Interviewer: We start with a nanobody against a WYL domain-containing protein from Bacillales.

The target is: MPASRACSILKELLEAALEQRVVTIAYEAASRRERMIQPLGLYTMNGLWYCQAYCFLAEDYRVFRVDRVKDFSHEADQSRRLDTTEEHIQTWILRTDESEALELEVDLTPEGVRRCQSDLWLSQSVKLREDGSGTIRTMMSASYAPWAVHFFLGFGTEANVKHPSAVREQIQSKLREMLNQYADSK

The starting binder is: QVQLVESGGGLVQAGDSLRLSCAASGRADLIETYAWFRQAPGKEREFVAAIGLLFDSTYYADSVRGRFTISKDNAKNTVNLRMNSLKSEDTAIYYCAADPETHINTKPLERHFDYWGQGTQVTVSS

This is the structural model for those sequences.
Amino acid sequence: MPASRACSILKELLEAALEQRVVTIAYEAASRRERMIQPLGLYTMNGLWYCQAYCFLAEDYRVFRVDRVKDFSHEADQSRRLDTTEEHIQTWILRTDESEALELEVDLTPEGVRRCQSDLWLSQSVKLREDGSGTIRTMMSASYAPWAVHFFLGFGTEANVKHPSAVREQIQSKLREMLNQYADSK
Amino acid sequence: QVQLVESGGGLVQAGDSLRLSCAASGRADLIETYAWFRQAPGKEREFVAAIGLLFDSTYYADSVRGRFTISKDNAKNTVNLRMNSLKSEDTAIYYCAADPETHINTKPLERHFDYWGQGTQVTVSS
Repeated sequence: MPASRACSILKELLEAALEQRVVTIAYEAASRRERMIQPLGLYTMNGLWYCQAYCFLAEDYRVFRVDRVKDFSHEADQSRRLDTTEEHIQTWILRTDESEALELEVDLTPEGVRRCQSDLWLSQSVKLREDGSGTIRTMMSASYAPWAVHFFLGFGTEANVKHPSAVREQIQSKLREMLNQYADSK
Repeated sequence: QVQLVESGGGLVQAGDSLRLSCAASGRADLIETYAWFRQAPGKEREFVAAIGLLFDSTYYADSVRGRFTISKDNAKNTVNLRMNSLKSEDTAIYYCAADPETHINTKPLERHFDYWGQGTQVTVSS
């Protein structure tokens, strides 16, 4: 995909998320059917952009790789727009997930706080301190623990996951692996 | 543009173990979620297990949790289902399914998957 098209689609998805608009996308490799979605937020992971969205075809939340969005259109039924408050998103996650609910607690530097602002789910969970740092305390499904590991590991020293222990321990394990890689420097 | 082929089914006795494999070909590089579904005689197809490739997340139906393990071999583009402590209730045709989207719901529905294999029969005799 040409970089200029991917950049244009990224901008459109971000604007739709900020404006809480319903849009239509064409997504690569899915049986070529269009998807009516409501973008919720964008983030980077492993050098790629991802869009978290509610998918009206699936009637569920999905994550889309932005580079696989082949086309974008504002032509969509806005009357189907969902309320994207933290409570609404949390209710959907917890209601459809039969896994154990776990408390997610994360300490954030001011830079960590700024990074969370692009994610509608997490931005509403941040409790700010006077110096601009913050804390996340929210409930998450145990099934999202692998996501939390990758997401907060990418924060480097800007986030410190305190709970759940499963996430914290997996981050520690990844950090030991990384340290070992760099210890072979000669 | 993705083809899925299951293998490893057969006739076993209760308490035995069995390993199913799902080989993906074509544009398998676009797949983000694999799942196993099963259909027993006279019943609707039901979810068994899923694996998300972005985070290596695994999801299991309650009826198989602790007995079945789903895993991915990225080098071979295969997804495996190791089934331990098999029961007669596990008798079914097992289907591999694939979807290019990353699911954040742990209970994937049949309609969420674009690509399906032909199925492999697992029969558990008592």

How does it sit?

Designer: Numbering sequentially along each chain, CDR1 meets target R68, CDR2 covers target M45 and W147, and CDR3 runs along target residues 57 to 64 and touches the loop around A30. Every structure and binding effect here comes from computation, not experiment.

Interviewer: Any binding penalty from L54->G with F55->S?

Designer: Yes, a large predicted penalty. In the parent, our best design so far, L54 rests on target M45 and Y50, and F55 on M45, P146 and W147. The mutant has no reliable pose, but glycine and serine probably leave that hydrophobic patch uncovered.

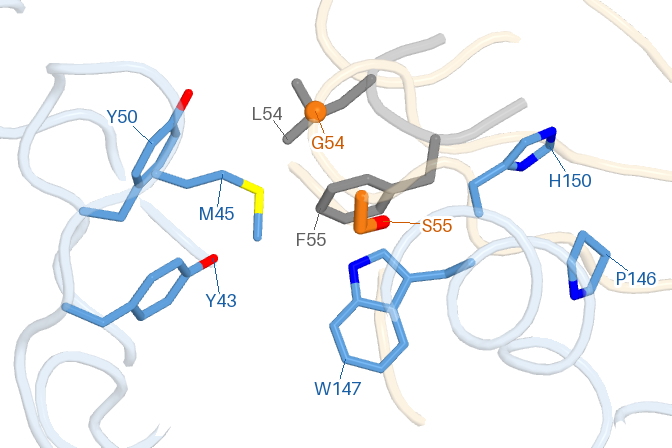
L54->G and F55->S near target M45, Y50, P146 and W147, with old side chains gray, new ones orange and the target's blue. Here and below, any dashes link polar atoms that lie close in one sampled model; the text counts only contacts that most of the models share.

Interviewer: Sort E32->W into a bin: stronger binder, weaker binder or no change.

Designer: Weaker, by prediction. E32 forms salt bridges with target R65 and R68. Tryptophan's placement is uncertain, but a bulky, neutral ring cannot supply that charge pairing.

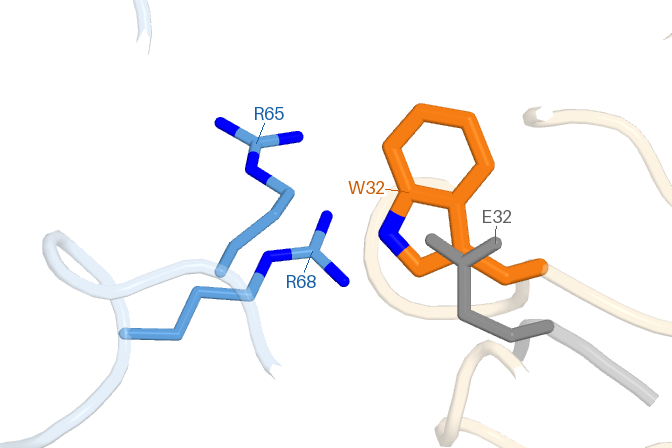
E32->W beside target R65 and R68.

Interviewer: Should I expect L30->N with R111->Y to leave binding intact, or change it?

Designer: Expect a change for the worse. L30 lies against target A29 and R68, while R111 pairs with target E59 and hydrogen-bonds to the backbone of L57 and A58. With no dependable pose, either the lost hydrophobic contact or the lost charge could be responsible.

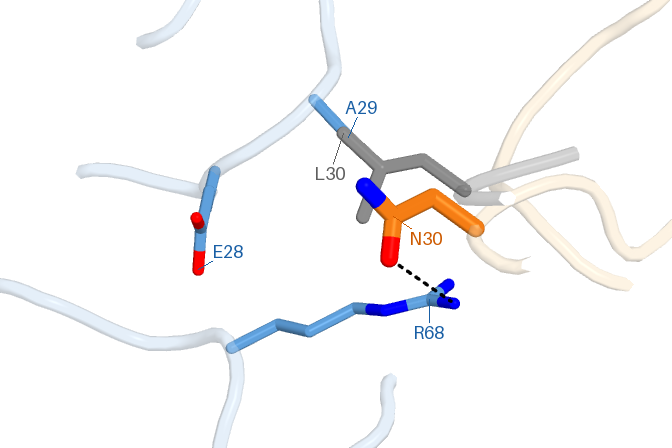
L30->N near target E28, A29 and R68.

Interviewer: Would F55->M be a step backward?

Designer: More like standing still, in the predictions. Methionine keeps target W147 and trades M45 and P146 for Y144. A flexible hydrophobic chain can apparently stand in for the ring, and the parent stays.

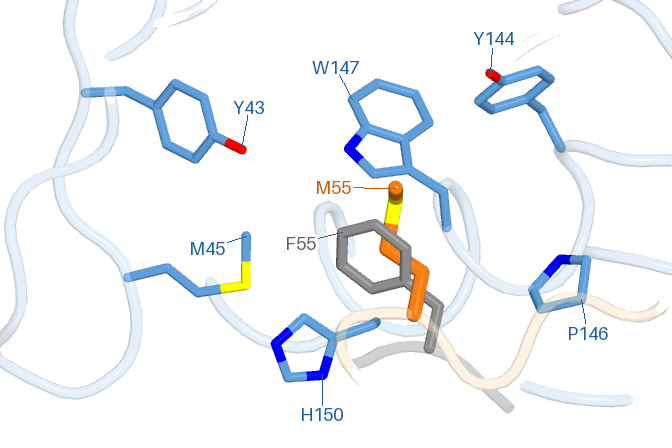
F55->M among target M45, Y144, P146 and W147.

Interviewer: Does D29->S with I104->P outperform the parent?

Designer: No, it is predicted to underperform. D29 bonds to target R68 through its backbone, which serine could also do. I104 nestles against target Y61 and Y144, and proline might lose that fit or bend the loop. The pose is unresolved, so I cannot assign blame.

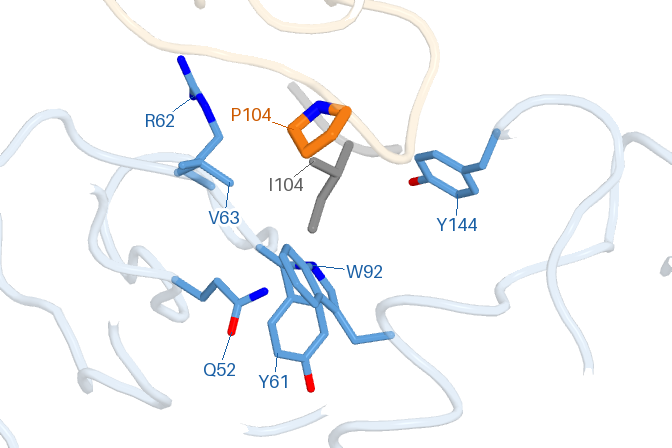
I104->P near target Y61, R62, V63 and Y144.

Interviewer: Does F55->Y with D114->Y retain less affinity?

Designer: Yes, less predicted affinity. Position 55 only gains a hydroxyl, whereas replacing D114 removes a carboxylate that bonds to target S31 and R33. That seems the harsher change, though neither is tested alone and no trustworthy pose emerges.

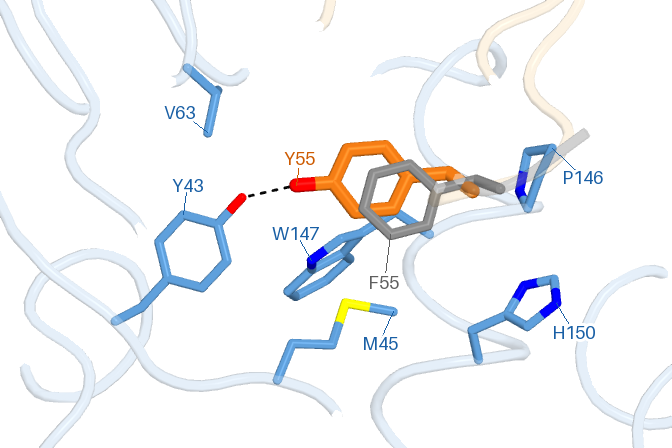
F55->Y near target Y43, M45, P146 and W147.

Interviewer: Any penalty from F55->Y with S57->R?

Designer: None; it's a predicted bonus. Y55 keeps target M45 and W147, exchanges P146 for I93 and Y144, and hydrogen-bonds to Y43. Binder S57 only grazes the target, but the longer arginine lies against S143 and Y144 and hydrogen-bonds to both. Added reach and polar bonding plausibly help, although the credit belongs to the pair. This becomes the parent.

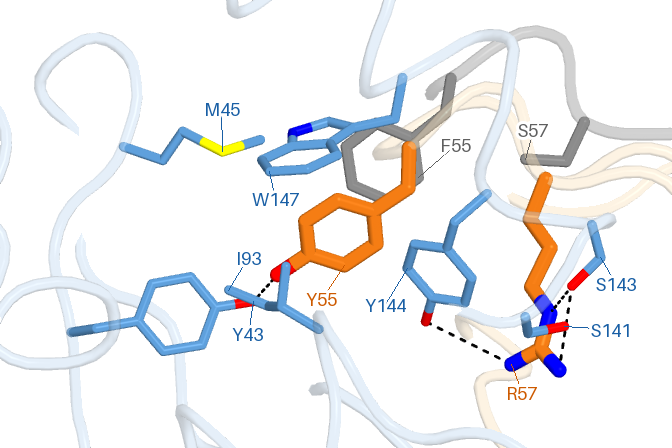
F55->Y and S57->R with target Y43, M45, S143, Y144 and W147.

Interviewer: Which bin for D29->Q with P100->E: stronger, weaker or unchanged?

Designer: Predicted weaker. Q29 keeps the backbone bond to target R68. E100 still touches target A29 and adds hydrogen bonds to A30 and R68, but loses proline's packing on A30, and binder L30 slips off A29. Proline's rigidity may matter more than the new bonds, though the mutations are not separated.

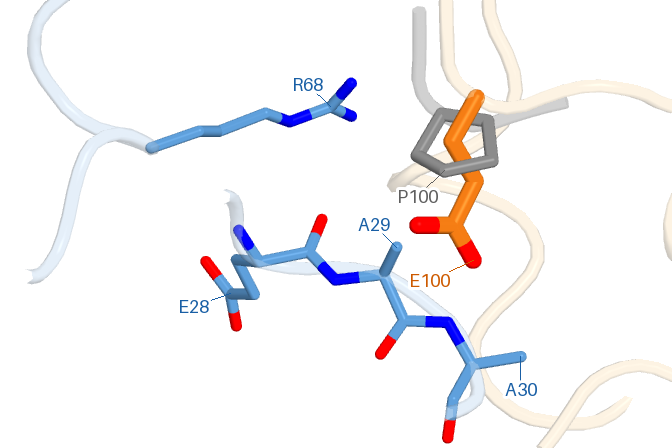
P100->E beside target A29, A30 and R68.

Interviewer: Does D99->Y leave binding intact, or change it?

Designer: It changes predicted binding for the worse. D99 has no lasting target contact, and tyrosine reaches target R62. Other contacts appear too, but binder Y55 and R57 loosen their hold on target Y144, and N105 leaves target D60. Perhaps the ring shifts the loops at a net cost.

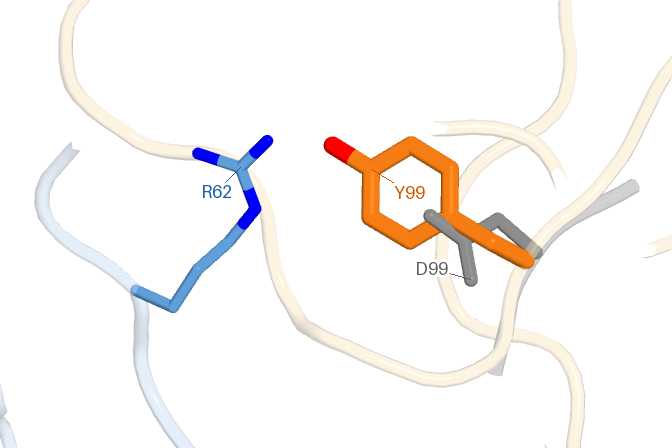
D99->Y next to target R62.

Interviewer: Would E101->V set the binder back?

Designer: No, it's a predicted step forward. Glutamate sits against target Y27, R62 and F64, with salt bridges to R35 and R62. Valine gives up the bridges yet keeps that packing, and binder D114 gains contact with target A30. I infer that this aromatic-lined site suits a small hydrophobic group, since burying a charge costs favorable interactions with water. V101 joins the parent.

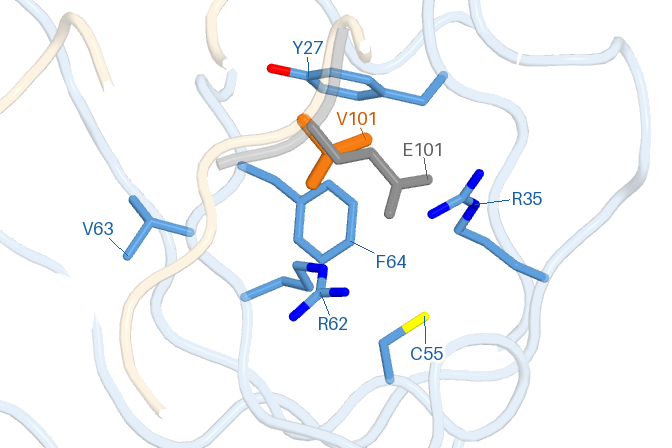
E101->V among target Y27, R35, R62 and F64.

Interviewer: Is it fair to say K107->A outperforms the parent?

Designer: No, predicted performance is on par. Neither side chain holds a steady target contact, and a new hydrogen bond from binder H103 to target R62 brings no evident benefit.

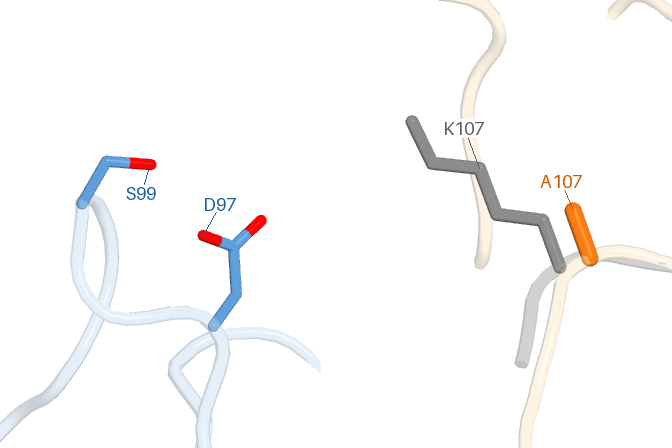
K107->A with target D97 and S99.

Interviewer: Does K107->R retain less affinity?

Designer: No, the model gives about the same. Arginine also finds no stable partner, so length and charge seem unimportant here. The parent keeps lysine.

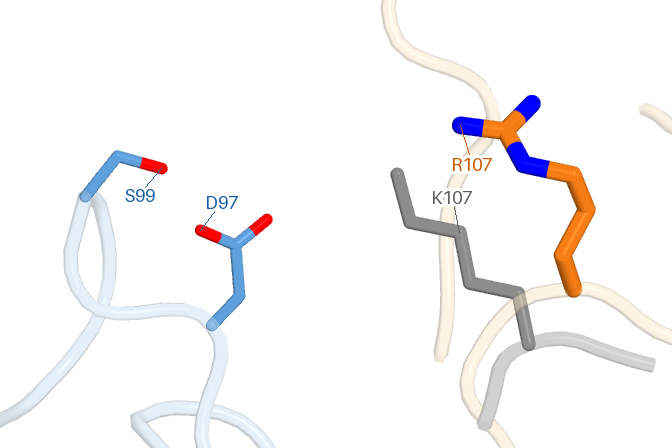
K107->R with target D97 and S99.

Interviewer: Is there a penalty for H112->D with D114->E?

Designer: Yes, a predicted one. H112 rests on target A58 and hydrogen-bonds to its backbone and to R62. Aspartate offers just a salt bridge to R62. E114 preserves the contacts with target A30 and S31 and adds a bridge to R33, so I suspect the lost grip on A58.

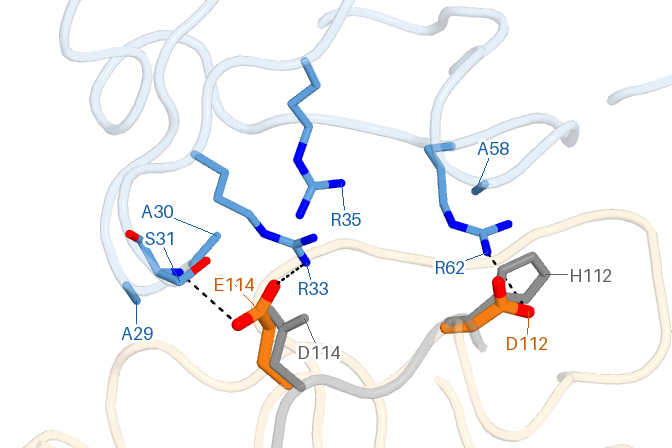
H112->D and D114->E near target A30, S31, R33, A58 and R62.

Interviewer: Stronger, weaker or no change for R111->P with Y115->Q?

Designer: Much weaker in the predictions. Proline abandons R111's bonds to target L57, A58 and E59. Q115 touches target A30 but loses tyrosine's hydrogen bond to the A29 backbone, while binder P100 and D114 lose packing on that loop. Both sites suffer, and polar contacts gained elsewhere apparently cannot compensate.

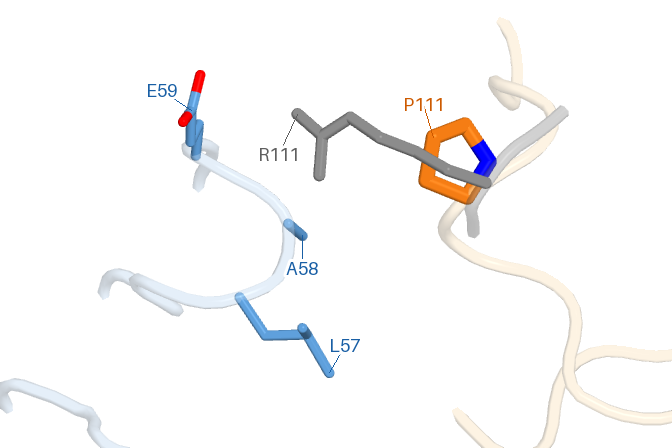
R111->P beside target L57, A58 and E59.

Interviewer: Should D56->L with Y115->R preserve binding, or change it?

Designer: It is expected to stay about intact. D56 only brushes target P146, whereas leucine settles against P146 and H150. R115 swaps the bond to target A29 for contact with A30, which binder P100 and D114 lose. Gains and losses may cancel. Since Y115 can be replaced here, R111->P looks the likelier cause of the previous drop.

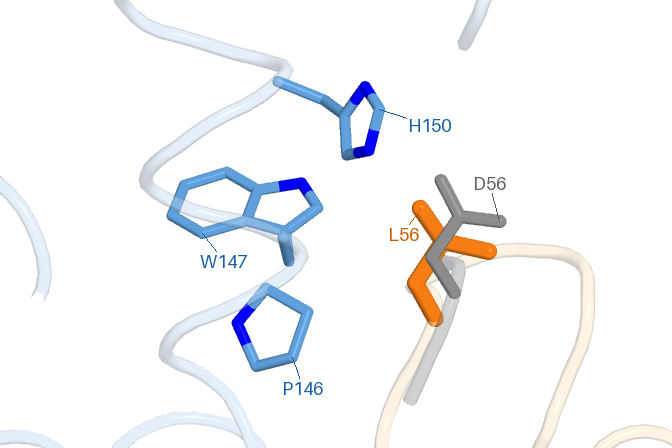
D56->L near target P146, W147 and H150.

Interviewer: Would G52->D with D114->E be a step backward?

Designer: No, predicted binding holds level, and the parent stays. Position 52 makes no persistent target contact either way. E114 keeps target A30 and S31, adding a hydrogen bond to S31. Glutamate seems tolerated, which strengthens my suspicion of H112->D.

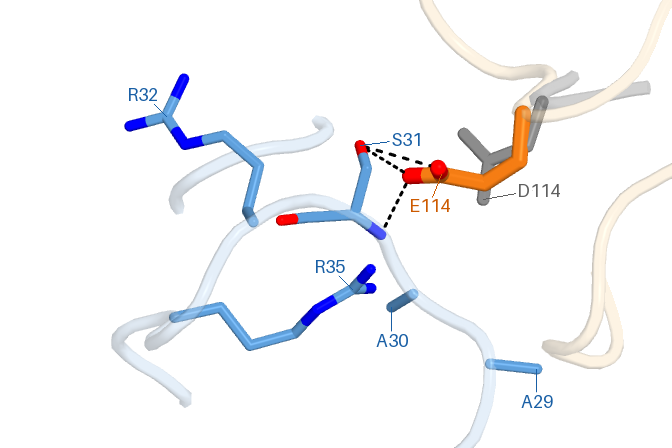
D114->E near target A30, S31 and R35.

Interviewer: Which design comes out best overall?

Designer: The one carrying F55->Y, S57->R and E101->V. It is predicted to bind far better than the start, with moderate confidence in the modelled interface.

Its sequence is: QVQLVESGGGLVQAGDSLRLSCAASGRADLIETYAWFRQAPGKEREFVAAIGLLYDRTYYADSVRGRFTISKDNAKNTVNLRMNSLKSEDTAIYYCAADPVTHINTKPLERHFDYWGQGTQVTVSS

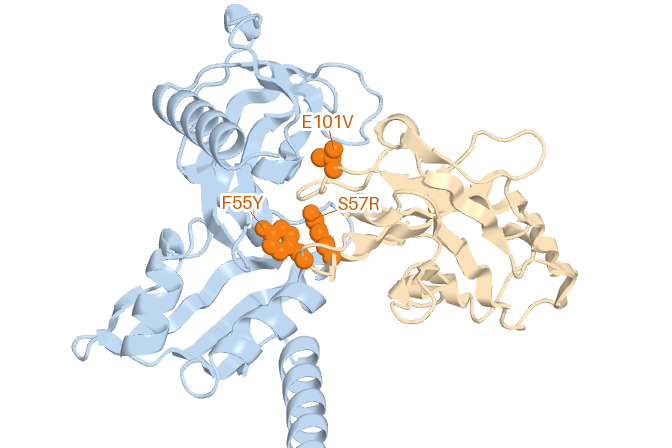
The final complex, with the target pale blue, the binder pale orange and side chains differing from the start as orange spheres.

Interviewer: What does this target want from a binder?

Designer: The predictions favor substantial hydrophobic side chains at binder positions 54 and 55, over target M45, Y50 and W147. Tyrosine at 55, bonding to target Y43, does well paired with arginine at 57, reaching target S143 and Y144. Position 101 prefers valine to glutamate against target Y27 and F64, and 32 favors an acid facing target R68.

Paired mutations suggest, less firmly, keeping binder L30, P100 and I104 for packing, R111 and H112 for target residues 57 to 62, and an acid at 114 near target S31. Position 107 appears flexible.

The predictions argue against shrinking 54 and 55 together, bulky rings at 32 or 99, and probably proline at 104 or 111. An added salt bridge or hydrogen bond is no guarantee of better predicted binding, especially when existing packing is lost.